The target is the PBP domain-containing protein from Balneolaceae.

Target sequence: MKNLLFLIIFTVAAATQVNAQTYKVIVNSANSTESISKKDLSDIFLKKQTSWKDGTSATPVDLGTRSTTRAAFTLDVHGQSIGAIRSYWQEASFSGSATPPLERKSDADVVAFVSAYPGAVGYVSDATDVSGVKVLTVK

Starting minibinder: DYIKYIKFLDKLFNYLWNYIEYLIILTFIEIKKEYGDDDDDDEEDDEDFDYLFKFLDYLRPILKIIFFLIFA

The structures and binding effects described here, however plausible, are computed predictions and have not been measured.

## Round 1: Positions 26 and 71

L26Q and F71L replace binder residues that rest against target T68 and L5, respectively. Predicted affinity is far lower, so the starting sequence remains the working design. The variant cannot be placed reliably on the target. Glutamine may be too long to sit beside T68, but either edit could be responsible.

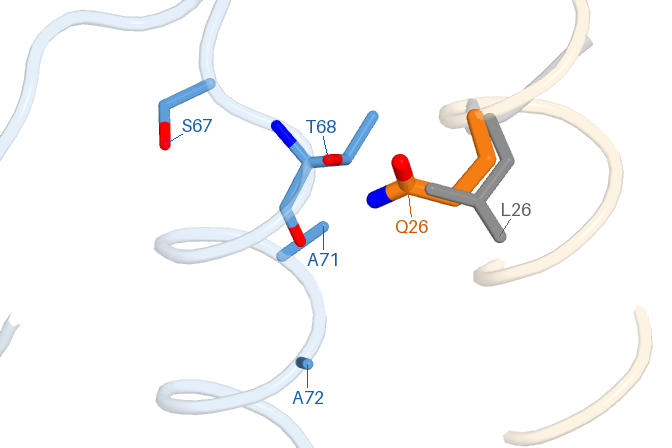
L26Q overlaid on the earlier pose near target S67, T68, A71 and A72, with the old side chain gray, the new one orange and target residues blue. The close-ups each come from a single predicted structure, whose polar contacts are dashed; the text counts only contacts that most of the models share.

## Round 2: Positions 26, 30 and 49

The edits are L26Y, E30A and F49H. Binder L26 contacts target T68, E30 grazes it, and F49 lies against target T65. The variant is a much poorer predicted binder, with no dependable placement. Tyrosine might crowd T68, or histidine might weaken the packing at T65.

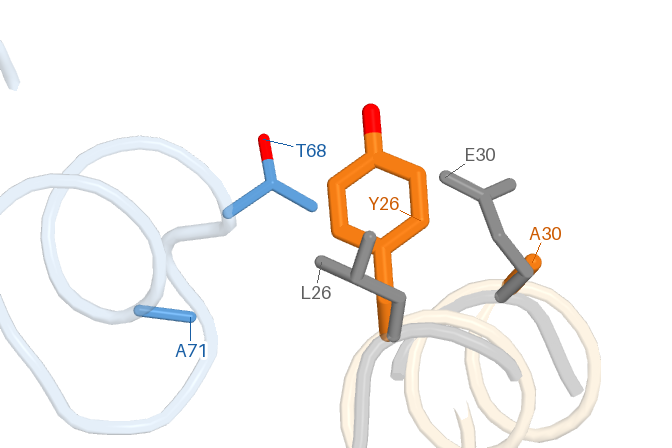
L26Y and E30A overlaid on the earlier pose, beside target T68 and A71.

## Round 3: Positions 42 and 54

D42E lengthens an acid that just reaches target K105, while K54D reverses a charge with no lasting target contact. Predicted affinity is essentially unchanged, and neither edit is kept. E42 forms a salt bridge with K105, but such pairs often gain little when water competes for the charges.

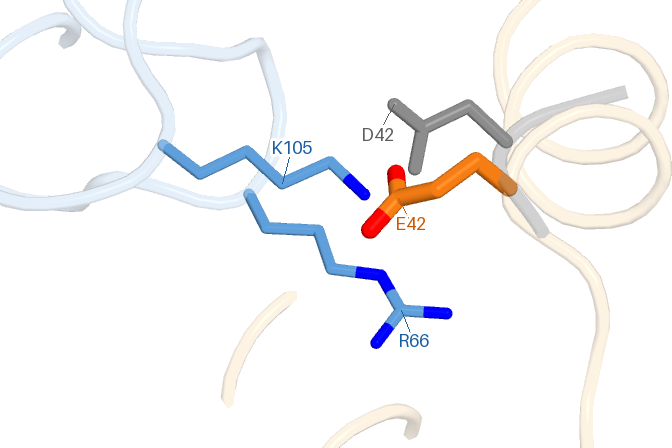
D42E with target R66 and K105.

## Round 4: Positions 8, 25 and 26

F8L and I25L accompany L26Q. Binder F8 has no regular partner, I25 meets target I82, and L26 meets target T68. The modelled interface deteriorates sharply, leaving no trustworthy contacts. A second loss involving L26Q casts suspicion on glutamine without isolating it.

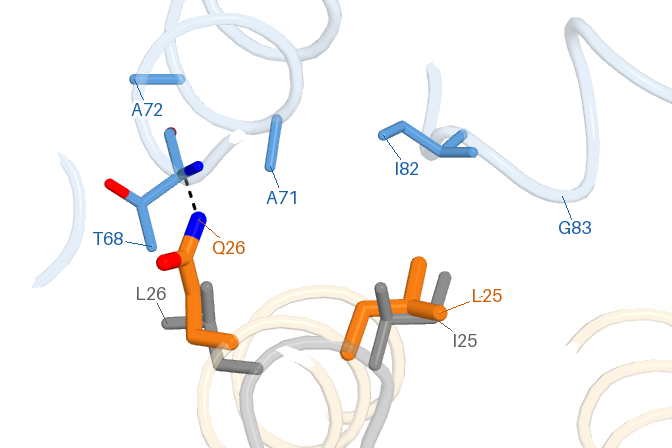
L26Q and I25L near target T68, A71, A72, I82 and G83.

## Round 5: Positions 21, 26 and 70

This round combines E21Q, L26Y and I70A. Binder E21 hydrogen-bonds to target S81 and the backbone of I82 and G83, L26 touches target T68, and I70 has no stable contact. The combination is predicted to diminish binding greatly, and its placement is uncertain. Backbone NH groups at the start of a helix favor a negative charge, so neutral glutamine may suit I82 and G83 less well. Y26 is also suspect.

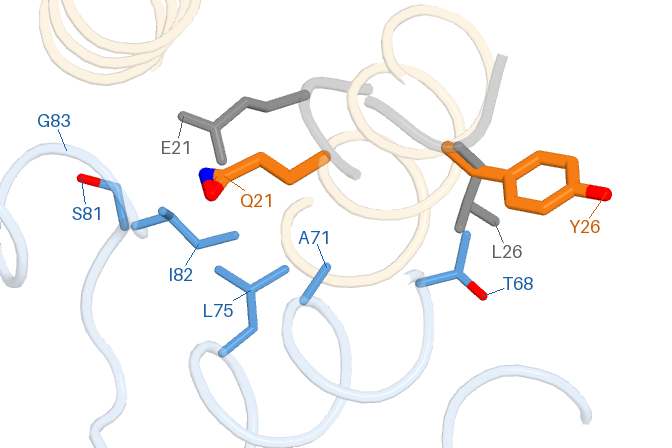
E21Q and L26Y near target T68, S81, I82 and G83.

## Round 6: Positions 6, 19 and 42

The edits are I6E, Y19R and D42E. Binder I6 makes no consistent contact, while Y19 and D42 only brush target L75 and K105, respectively. The modelled interface improves, and all three edits enter the working design.

R19 now lies against target V18 and L75, and binder L23 also gains V18. E42 presses against K105 and forms a salt bridge, while E6 has no steady partner. Since D42E brought no net gain in round 3, Y19R is the likeliest contributor, perhaps because its flexible hydrocarbon stem fits between nonpolar residues.

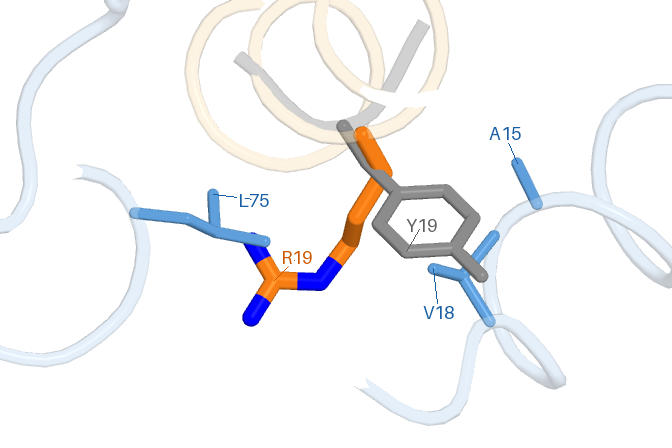
Y19R with target A15, V18 and L75, the old binder overlaid on the new pose.

## Round 7: Positions 19, 22 and 49

R19N, Y22R and F49Y come together. Binder R19 contacts target V18 and L75, Y22 covers those two plus A71 and A72, and F49 meets target T65. Predicted affinity is much lower, and no reliable complex emerges. Putting a charge into the nonpolar patch under Y22 is a plausible cause, though the other edits may contribute.

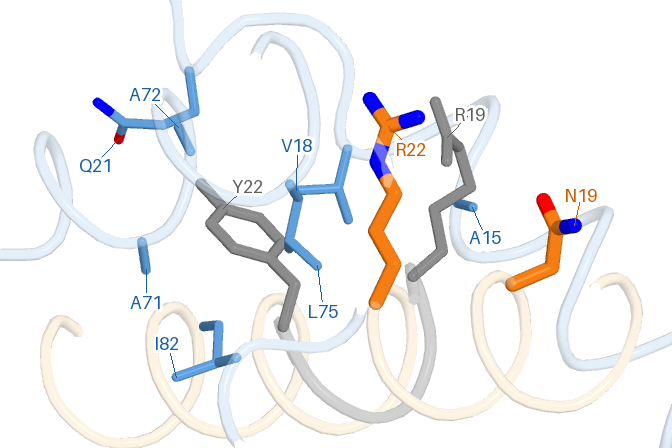
Y22R and R19N among target V18, A71, A72 and L75.

## Round 8: Positions 42 and 45

E42N and D45M remove acids that form salt bridges with target K105 and R66, respectively. The result is a poorer predicted binder and is set aside. N42 loses steady contact, while M45 still leans on R66. Lost charge pairing may explain the decline, but the two effects cannot be separated.

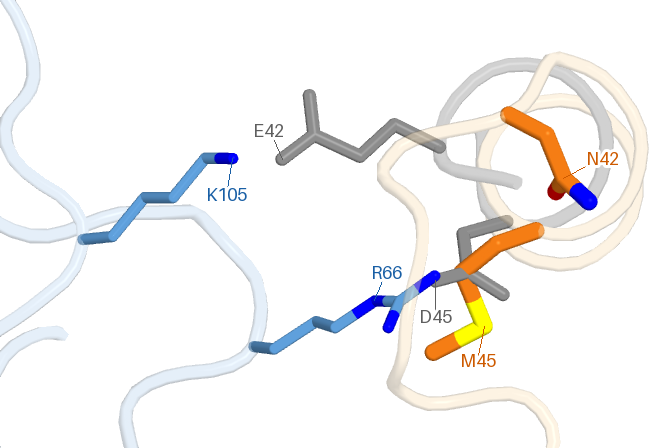
D45M and E42N with target R66 and K105.

## Round 9: Positions 21 and 29

E21Q alters the acid bonded to the backbone of target I82 and G83, and I29L reshapes a side chain lying against target R66 and T68. The modelled interface deteriorates severely, with no clear binding arrangement. Both edits are conservative, which suggests that the charge at 21, the branching at 29, or both matter.

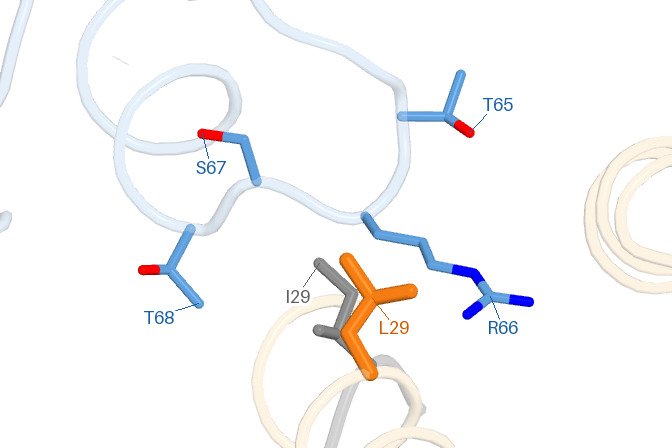
I29L overlaid on the earlier pose, beside target T65, R66, S67 and T68.

## Round 10: Positions 29 and 53

I29Q puts a polar group at the contact with target R66 and T68, and F53W enlarges the ring resting on target I82, G83 and R86. The pair is predicted to diminish binding steeply. Without a credible complex, lost nonpolar packing at 29 and crowding at 53 remain guesses.

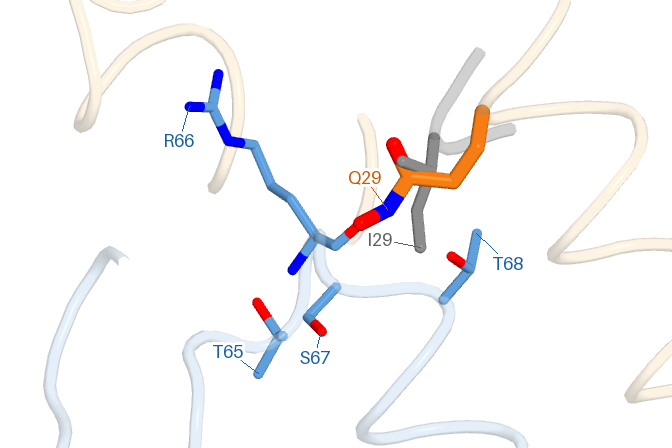
I29Q beside target T65, R66, S67 and T68.

## Round 11: Positions 19, 22 and 42

The edits are R19W, Y22F and E42D. Binder R19 and Y22 share target V18 and L75, Y22 also covers A71 and A72, and E42 pairs with target K105. Predicted affinity is far lower, and the contacts are unresolved. Because the starting design accommodates D42, tryptophan's bulk or the missing tyrosine hydroxyl seems the likelier cause.

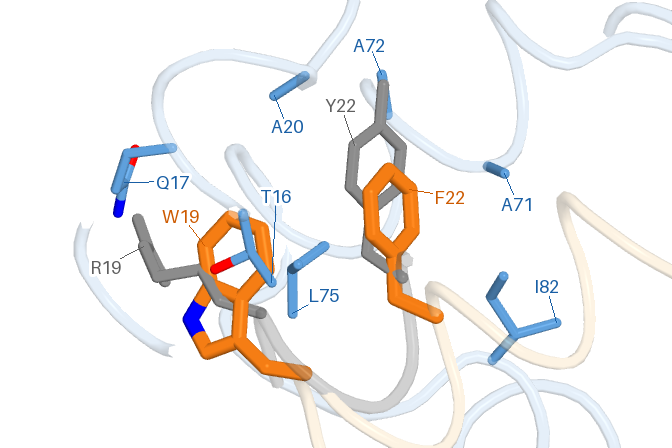
Y22F and R19W near target T16, A20, A71, A72 and L75.

## Round 12: Positions 25 and 26

I25V and L26T shorten the side chains facing target I82 and T68, respectively. This variant is a better predicted binder and becomes the working design. Both residues keep their partners, and binder N18 gains a hydrogen bond to the backbone of target G79. Smaller side chains may let the helix settle closer. Threonine is polar, so any trouble with Q26 and Y26 probably reflects size or shape more than polarity.

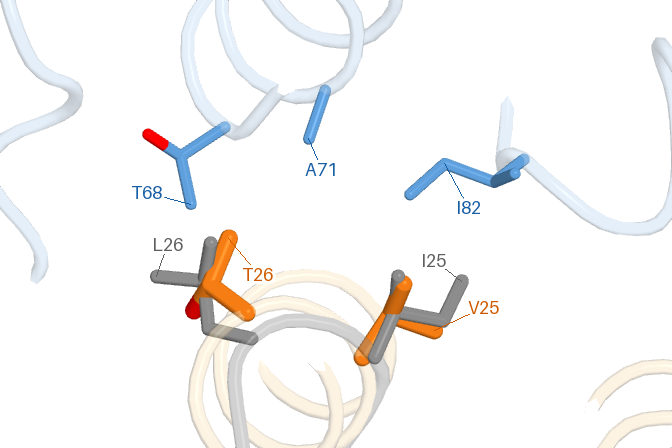
L26T and I25V with target T68, A71 and I82.

## Round 13: Positions 20 and 42

I20K puts a charge on a residue that skims target T11 and A15, and E42A removes the acid paired with target K105. The modelled interface deteriorates drastically, and the binder has no well-defined position. Lysine may be ill suited to this largely nonpolar target helix, and the lost salt bridge could add to the cost.

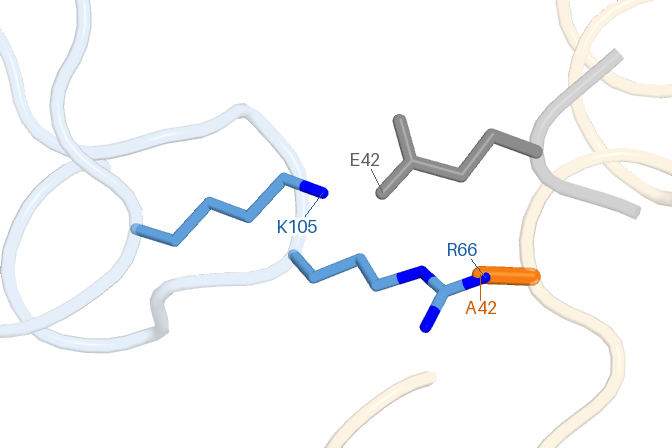
E42A overlaid on the earlier pose, with target R66 and K105.

## Round 14: Positions 16 and 45

L16S shrinks a residue lying against target V12, and D45W replaces the acid paired with target R66. Together they are predicted to boost binding, and both join the working design.

S16 only grazes target V12 and A15, while W45 rests against R66. Elsewhere, binder Y15 gains target T16, I20 gains target A15, and K33 hydrogen-bonds to the R66 backbone. A broad aromatic ring suits arginine and may compensate for the salt bridge, while serine may let its neighbors approach the target. Neither edit can be credited alone.

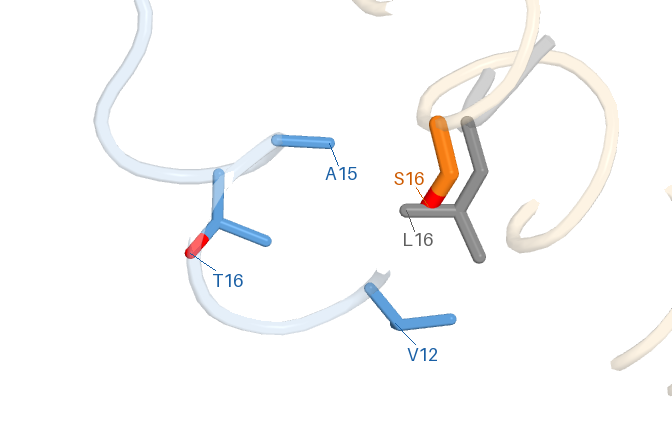
L16S with target V12, A15 and T16.

## Round 15: Positions 19, 21 and 29

This round makes R19Y, E21R and I29S. Binder R19 touches target A15, V18 and L75, E21 bonds to the backbone of target I82 and G83, and I29 meets target R66. The variant is a far poorer predicted binder and lacks a reliable placement. Arginine at 21 cannot accept those backbone hydrogen bonds, a likely cost, although all three edits disturb contacts.

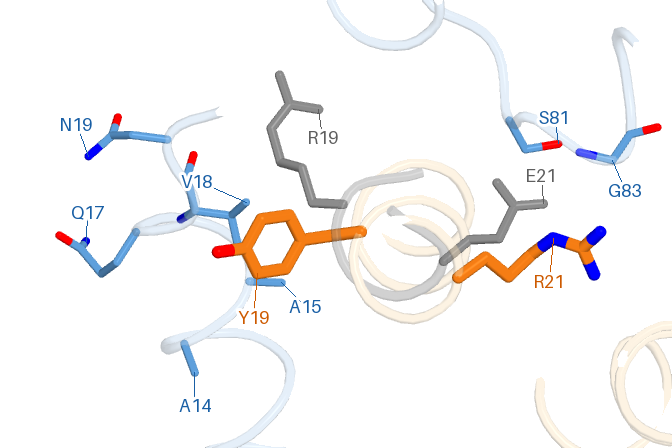
R19Y and E21R overlaid on the earlier pose, near target A15, V18, S81 and G83.

## Round 16: Positions 18 and 42

N18F replaces a residue hydrogen-bonded to the backbone of target G79 and S81. E42P replaces one that now only brushes target R66 and K105. Predicted affinity is lower, so the working design stands. F18 touches target G79, Q80 and S81 without those bonds, and P42 just reaches R66. The lost bonds, or proline's strain on the binder's second helix, may be responsible.

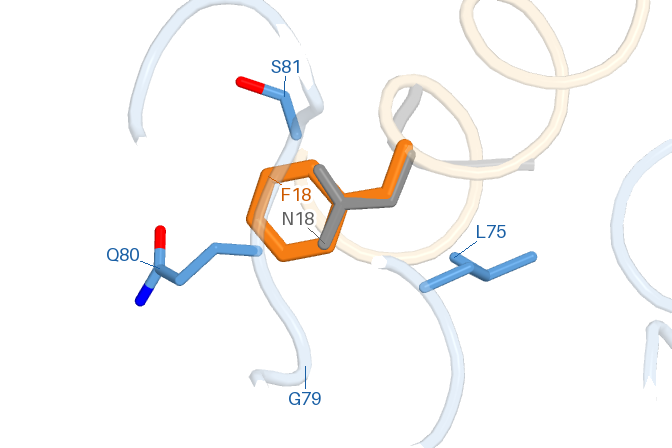
N18F with target L75, G79, Q80 and S81.

## The final design

The best design comes from round 14 and carries I6E, L16S, Y19R, I25V, L26T, D42E and D45W. It is a far better predicted binder than the start, and its interface is modelled with confidence.

Final sequence: DYIKYEKFLDKLFNYSWNRIEYLIVTTFIEIKKEYGDDDDDEEEWDEDFDYLFKFLDYLRPILKIIFFLIFA

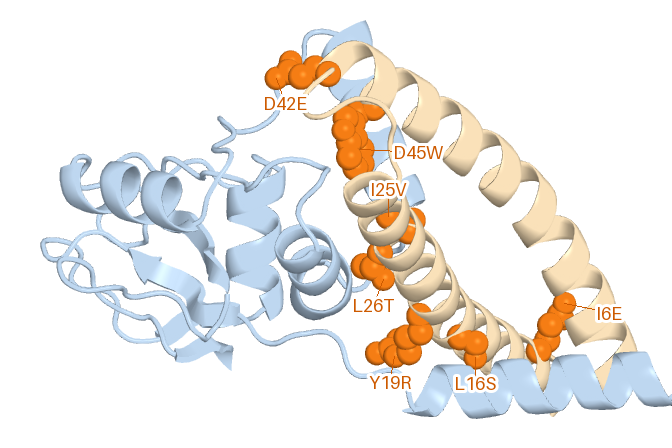
The final complex, with the target pale blue, the binder pale orange and side chains that differ from the start as orange spheres.

## What this target wants from a binder

The predictions favor a first helix that combines backbone hydrogen bonds with close nonpolar packing. An amide at binder position 18 bonds to target G79 and S81, and an acid at 21 bonds to target I82 and G83. Binder R19, I20, Y22 and L23 supply a flexible stem, aliphatic groups and a ring for the surface formed by target A15, V18, A71, A72 and L75. Compact residues are favored at 25 and 26, facing target I82 and T68.

Around target R66, the preferred model has isoleucine at 29, lysine at 33, an acid at 40 and tryptophan at 45, which arrives together with a small residue at 16. On the binder's second helix, F49 meets target T65, F53 covers target I82, G83 and R86, and D50 pairs with R86. Binder I66 and I70 add nonpolar contact around target I8. Glutamate is the cautious choice at 42, although its salt bridge does not persist.

The predictions disfavor variants that remove the hydrogen-bonding group at 18 or the charge at 21, put positive charge at 20 or 22, place long or bulky residues at 26, or replace R19, Y22 or I29. Every round changes several residues, so these preferences are inferred from combinations.